Mutations in a nanobody designed against HypA

The target was HypA, a hydrogenase maturation factor from the Terrabacteria group. The site combined helical surface, a strand near the C terminus and neighbouring loops. All structures and binding effects described here were inferred by computation, and none was observed experimentally.

Target sequence: MHELSVASDLLELVQAELKGQEVQVESIHLKLGVLAGVVKEALEFSFEVVTQRTELAGAKLLIEDVPLGIYCLNCKAEKVLEGVQSLRCPECGQLSGDIRQGKELELVTLAVRDLERQEVYG

Starting nanobody: QVQLQESGGGLVQAGGSLRLSCAVSGSTVIFILKDWYRQAPGKQRELVASLIGGIPTDYADSVKGRFTITRDNAKNTVYLQMNSLKPEDTAVYYCHALELRLLRFRSEDSYWGQGTQVTVSS

In silico complex, binder last:
């Protein structure tokens, strides 16, 4: 399953990022480009499944959708598109293969909470 | 090692047809975009047809109605059916694909074939 595989890879990435730290992950901010072909709700469910027996159980997956964007050479500007059915500039109609956004599958940030505080002697 | 190999080019009379093939080898990687480009001598490379996520498909105005992009997932192959060919279609045709990866900072992972020559005589 595509979303299950993505969720597993995300779990591994977060675990690597937090290597050895004694924190509880409260939320995970992920950018999800429209071209990634990932269904948001399915990814959220898959992530809950893969994390339920790990230190990440209960962490919220916060998904930021990123629309398709191209660079239009004729307009000399980036253009955000309203879907994925066309690579045409919405202003001038020029076809562009220069994709500037919408292909993301990216871990952006983690919000964490300390599990236990210890006094540090200076 | 992902490799894209074009085939099916050649010399054809105006009004004729050719079918280009782009075979993908050496990888189990999921591609989110598969395209055909062409480049005539002394001109910039131009996008001819695009297949996004297995869904139809945008075409350059100069080829609309004459060219059709399709795929055969079982053979991991993308085709460009070119009908009613004109001398101005003479160019090297390139296959291009864009790979999905889960990364903290997305780098573009695109692959190009070596190209196949199409020559249309009057």
């Amino acid at each position: 399953m595509h979303e299950l595989s993505v969720a597993s890879d995300l779990l591994e990435l977060v675990q690597a990022e937090l290597k050895g730290q004694e924190v509880q992950v409260e939320s995970i901010h992920l950018k999800l480009g429209v071209l990634a072909g990932v269904v948001k709700e399915a990814l959220e469910f898959s992530f809950e499944v893969v994390t339920q027996r790990t230190e990440l159980a209960g962490a919220k997956l916060l998904i930021e959708d990123v629309p398709l964007g191209i660079y239009c050479l004729n307009c000399k500007a980036e253009k955000v598109l309203e879907g994925v059915q066309s690579l045409r500039c919405p202003e001038c109609g020029q076809l562009s293969g220069d994709i500037r956004q919408g292909k993301e599958l990216e871990l952006v940030t983690l919000a964490v909470r300390d599990l236990e505080r210890q006094e540090v002697y200076g | 090692q992902v490799q894209l190999q074009e085939s099916g080019g050649g010399l054809v009379q105006a009004g004729g047809s050719l079918r280009l093939s782009c075979a993908v080898s050496g990888s189990t990687v999921i591609f989110i975009l598969k395209d055909w480009y062409r480049q005539a001598p002394g001109k910039q490379r131009e996008l001819v047809a695009s297949l996004i996520g297995g869904i139809p498909t945008d075409y350059a105005d100069s080829v609309k109605g004459r060219f059709t992009i399709t795929r055969d997932n079982a053979k991991n192959t993308v085709y460009l059916q070119m009908n009613s060919l004109k001398p101005e279609d003479t160019a090297v045709y390139y296959c291009h694909a864009l790979e999905l990866r889960l990364l903290r900072f997305r780098s573009e992972d695109s692959y190009w074939g070596q190209g196949t020559q199409v020559t249309v005589s009057s």

Residues were numbered sequentially along each chain, without an antibody numbering scheme. In the starting model, CDR1 touched target Leu35, CDR2 lay along the Val84–Arg88 loop, and CDR3 reached Leu10, Lys103 and Leu105. This design was the first lead.

The first design, R101Y, was predicted to weaken affinity. Binder Arg101 in CDR3 had only grazed target Leu105, yet the tyrosine variant could not be placed reliably on the target. So marginal a contact did not explain the loss.

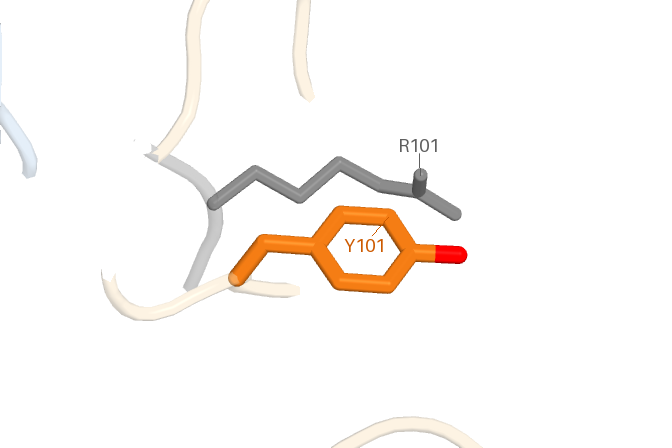
R101Y, with no target residue near enough to draw; close-ups show old side chains in gray, new ones in orange and target residues in blue. Each close-up shows one of several predicted models, with close polar atoms joined by dashes; the description keeps to bonds found in a majority of the models.

Y59E with L98Q yielded a binder expected to grip less firmly than the current lead. Binder Tyr59 in CDR2 had made a backbone hydrogen bond to target Arg88, and Leu98 in CDR3 had rested against target Lys103. The more polar pair gave no dependable model of the complex, and their effects could not be separated.

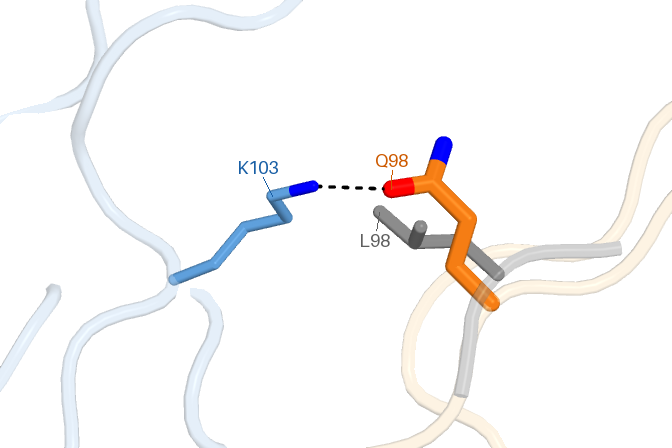
L98Q beside target Lys103.

Against L102G, the current lead remained the better predicted binder. Leu102 in CDR3 had nestled among target Asp9, Leu10, Leu105 and Glu106, and with glycine the binding mode became uncertain. Removing the side chain probably cost a hydrophobic anchor between helix and strand.

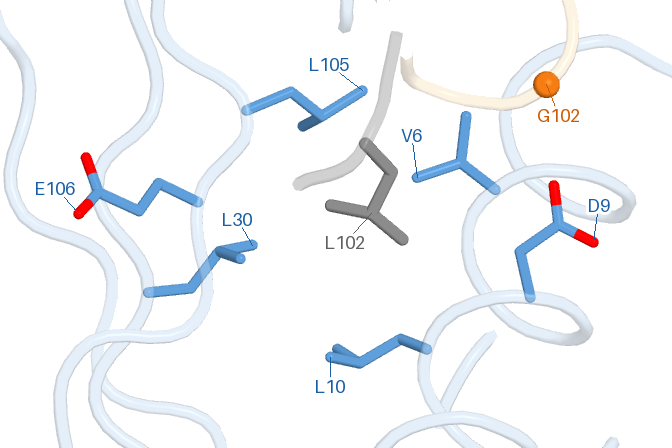
L102G, overlaid on the earlier pose, with target Val6, Asp9, Leu10, Leu30, Leu105 and Glu106.

I32N with G53L was expected to improve binding greatly, and this design became the current lead. In CDR1, Ile32 had leaned on target Leu35, whereas Asn32 hydrogen-bonded to the backbone of Leu35 and Ala36. In CDR2, Gly53 had made no stable contact, whereas Leu53 covered target Leu35 and Gly37. Binder Leu100 also gained contact with Leu35. The pair plausibly satisfied backbone polar groups while burying the adjacent leucine, although neither mutation could be credited alone.

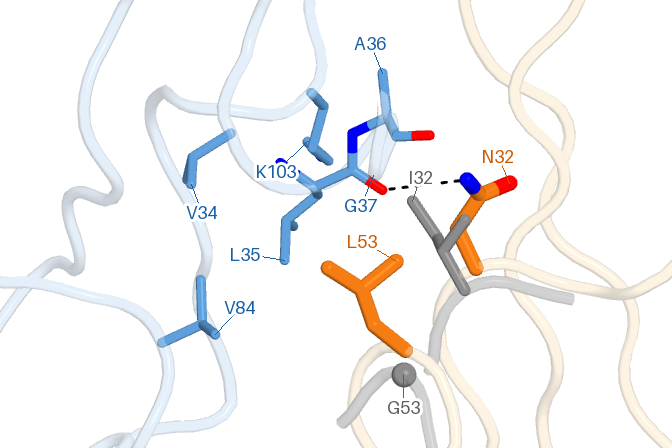
I32N and G53L with target Val34, Leu35, Ala36, Gly37, Val84 and Lys103.

P56F improved predicted affinity and was carried forward. Pro56 in CDR2 had lacked a lasting contact, but phenylalanine lay against target Val84 and Gln85. Binder Leu33, Ile52 and Leu53 picked up contacts with target Leu35, Ser86 and Val84, respectively, while binder Thr57 lost Gln85 and Ser86. The broad ring seemed to cover loop surface that proline could not reach.

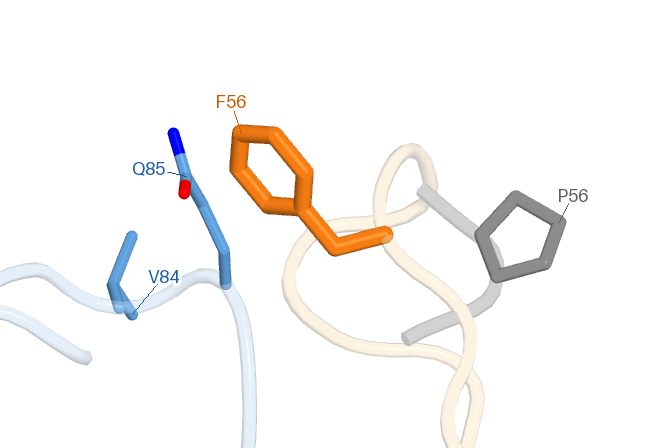
P56F beside target Val84 and Gln85.

F56Y gave a binder modelled to hold about as firmly as the current lead, and was not kept. Tyrosine met the same target Val84 and Gln85, although binder Leu33 lost touch with target Leu35. The ring apparently did the work, with no evident benefit from the hydroxyl.

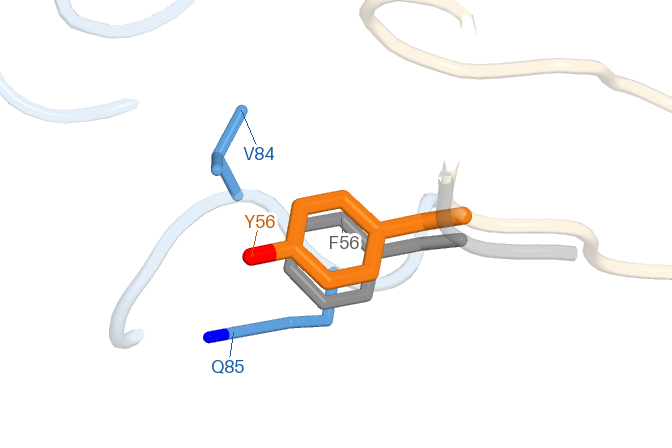
F56Y beside target Val84 and Gln85.

L33M roughly matched the current lead in predicted binding and did not replace it. Methionine retained this CDR1 position's contact with target Leu35 and extended to Ile99. Either hydrophobic side chain appeared adequate here.

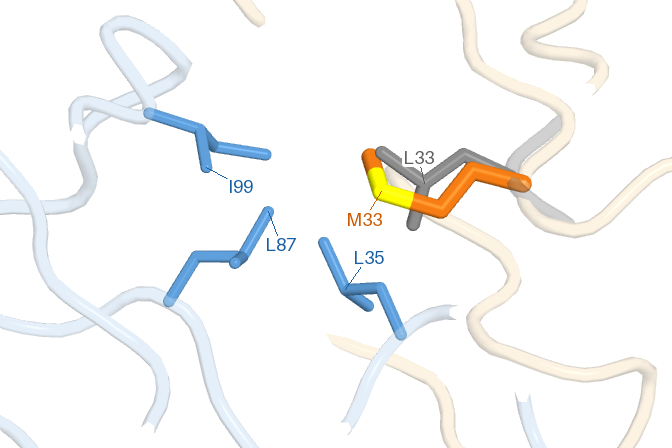
L33M with target Leu35, Leu87 and Ile99.

L103G was expected to strengthen binding and became the current lead. Binder Leu103 in CDR3 had only brushed target Leu13 and Leu105, whereas Gly103 formed backbone-to-backbone hydrogen bonds with target Leu105 and Leu107. Binder Arg104 gained packing against Leu107, while Leu102 lost Glu106. Glycine's small size and conformational freedom probably let CDR3 pair with the target strand.

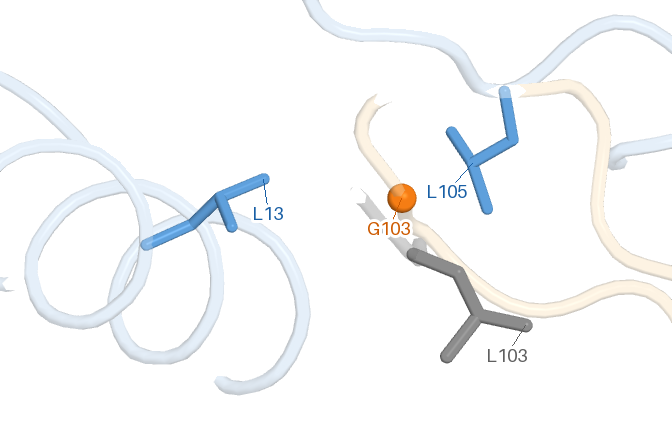
L103G beside target Leu13 and Leu105.

Y59Q with L100Y sharply weakened predicted affinity. Binder Gln59 kept the backbone hydrogen bond to target Arg88, and Tyr100 in CDR3 touched target Leu35 and Lys103 as leucine had. However, binder Asp58 lost its packing against Ser86 and its hydrogen bond to the Leu87 backbone, and Leu33 lost Leu35. The larger ring may have disturbed the fit, but a contribution from Y59Q could not be excluded.

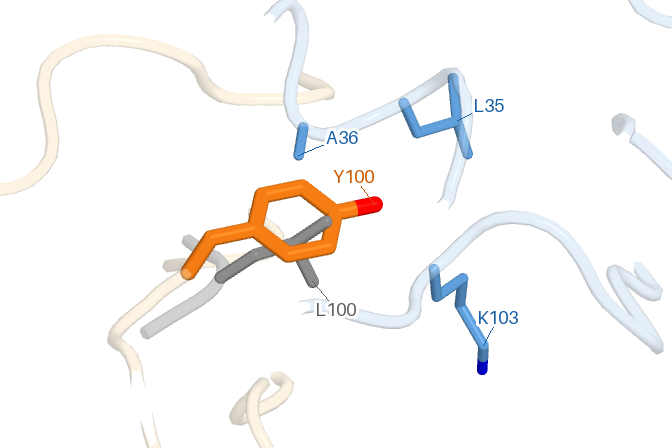
L100Y with target Leu35, Ala36 and Lys103.

L100F alone yielded a binder expected to grip far less firmly. Phenylalanine kept the contacts with target Leu35 and Lys103 and added Ala36, but binder Leu33 and Leu53 parted from Leu35 and Gly37, respectively. A ring without a hydroxyl was thus enough to cause the decline, suggesting that bulk or shape at position 100 disrupted the surrounding packing.

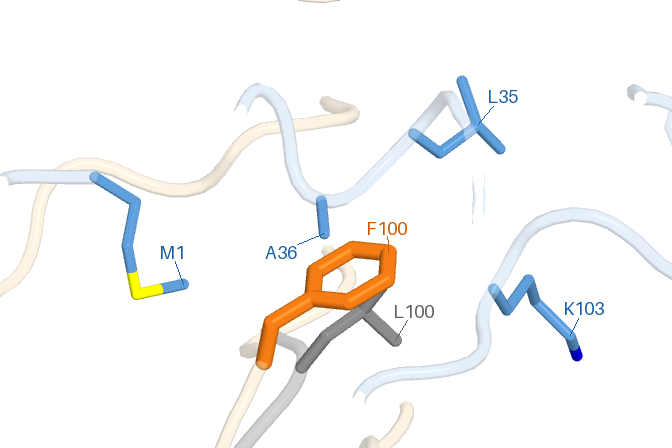
L100F with target Met1, Leu35, Ala36 and Lys103.

D58K left the current lead the far better predicted binder. Asp58 in CDR2 had hydrogen-bonded to target Ser86 and the Leu87 backbone, formed a salt bridge with Arg88 and touched Leu95. The lysine variant had no trustworthy bound arrangement. Charge reversal presumably dismantled this network and set a positive group against Arg88.

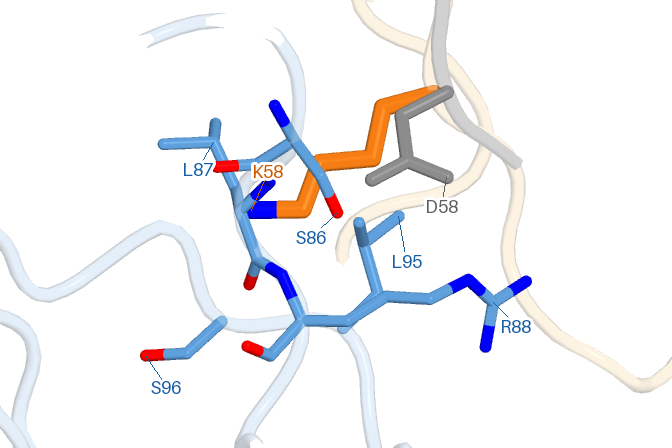
D58K, overlaid on the earlier pose, with target Ser86, Leu87, Arg88, Leu95 and Ser96.

R104I was expected to leave binding about the same and was set aside. Isoleucine preserved this CDR3 position's packing against target Leu13, Glu17 and Leu107, but lacked arginine's salt bridge to Glu17 and hydrogen bond to the Val108 backbone. Those polar interactions seemed dispensable, perhaps because hydrophobic contact compensated.

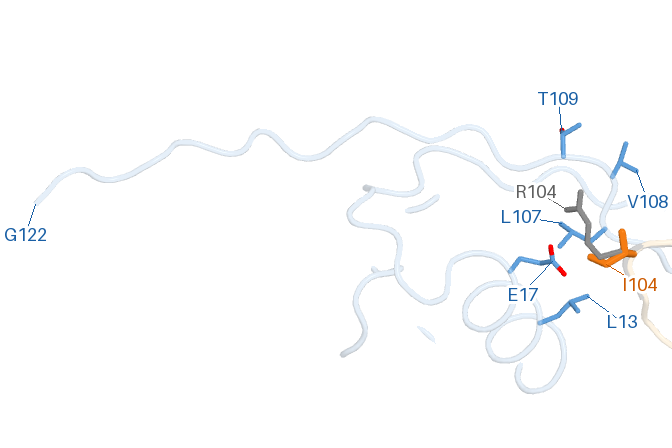
R104I with target Leu13, Glu17, Leu107, Val108, Thr109 and Gly122.

R106G had little effect on predicted affinity and was not retained. Arg106 in CDR3 had lain against target Lys103 and paired with Glu104, while glycine only skimmed target Leu105 and Glu106. The salt bridge may have offered little net gain over interaction with water.

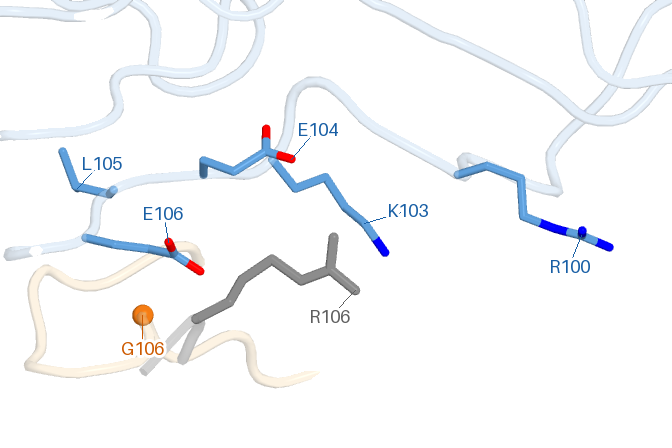
R106G with target Arg100, Lys103, Glu104, Leu105 and Glu106.

L100R with E108A produced a much weaker modelled grip. Binder Arg100 touched target Met1, Ala36 and Leu105 in place of Leu35 and Lys103, and Ala108 in CDR3 lost glutamate's salt bridge and nearly all contact with Lys103. Binder Asn32 gained packing against Leu35, but Leu33, Leu53 and Asp58 lost packing against Leu35, Gly37 and Arg88, respectively. A long, charged side chain plausibly fitted leucine's space poorly, although neither mutation was tested alone.

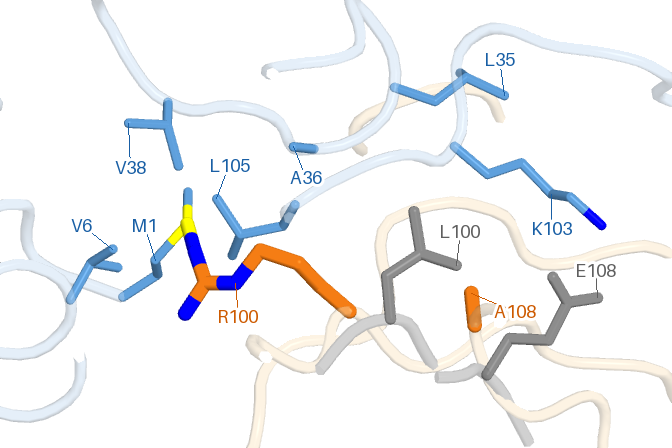
L100R and E108A with target Met1, Val6, Leu35, Ala36, Val38, Lys103 and Leu105.

N32D with L100Y fell far short of the current lead in predicted binding. Binder Asp32 lost the hydrogen bonds to the target Leu35 and Ala36 backbone and scarcely reached Leu35, consistent with a carboxylate's inability to donate such bonds. Tyr100 still met Leu35 and Lys103, but binder Leu33, Leu53 and Asp58 again lost packing against Leu35, Gly37 and Arg88. Since a ring at position 100 had sufficed for a large decline, the cost of N32D remained uncertain.

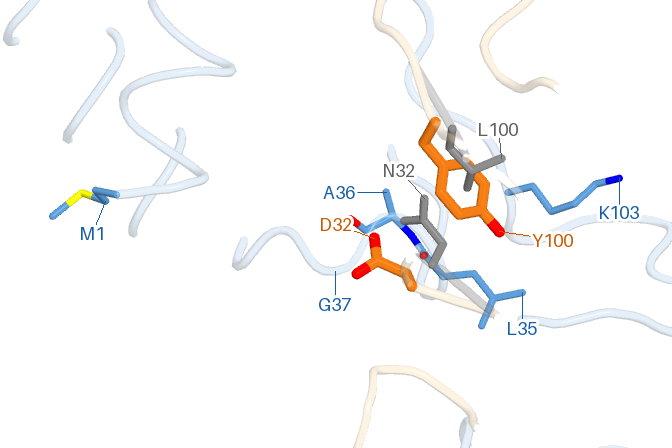
L100Y and N32D with target Met1, Leu35, Ala36, Gly37 and Lys103.

E108Y was expected to leave binding essentially unchanged and was not adopted. Tyrosine still lay against target Lys103, without the salt bridge. Binder Ser107 gained hydrogen bonds to the target Lys103 and Leu105 backbone, and Leu100 reached Ala36. Meanwhile, Asn32 lost its bond to Ala36, Leu33 lost Leu35 and Ile52 lost Leu87. These gains and losses may have cancelled.

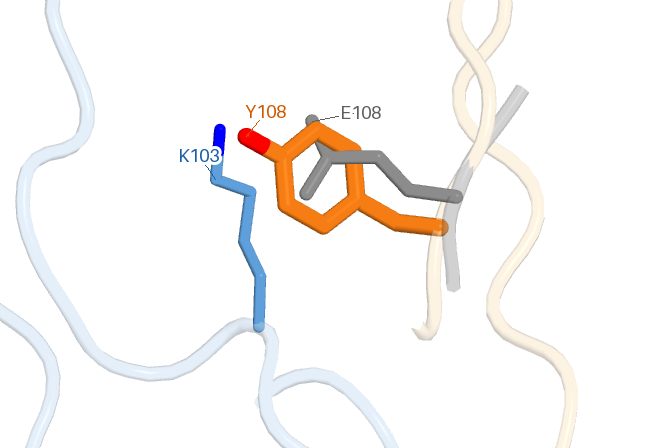
E108Y beside target Lys103.

The best design overall carried I32N, G53L, P56F and L103G. It was predicted to bind far better than the starting nanobody, with a confidently modelled interface.

Final nanobody: QVQLQESGGGLVQAGGSLRLSCAVSGSTVIFNLKDWYRQAPGKQRELVASLILGIFTDYADSVKGRFTITRDNAKNTVYLQMNSLKPEDTAVYYCHALELRLGRFRSEDSYWGQGTQVTVSS

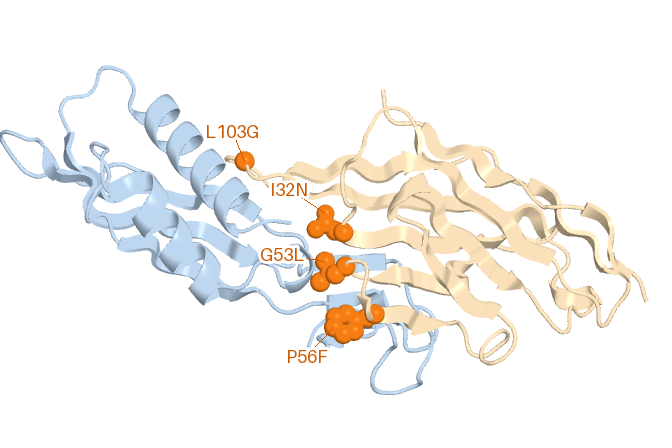
The final complex, with the target in pale blue, the binder in pale orange and side chains differing from the start as orange spheres.

The predictions favored a binder that engaged several patches together. Around target Leu35, they favored leucine at binder position 100 and the pairing of a hydrogen-bonding Asn32 with a hydrophobic Leu53. Along the Val84–Arg88 loop, they favored an aromatic ring at 56 and an acidic Asp58. Where helix met strand, they favored hydrophobic Leu102 followed by Gly103, whose backbone bonded to target Leu105 and Leu107. Binder positions 33, 104, 106 and 108 tolerated the single substitutions tried, even when salt bridges were lost. The changes to avoid were a positive charge at 58, removal of the side chain at 102, tyrosine at 101, and aromatic residues or probably arginine at 100, with Y59E and L98Q disfavored as a pair.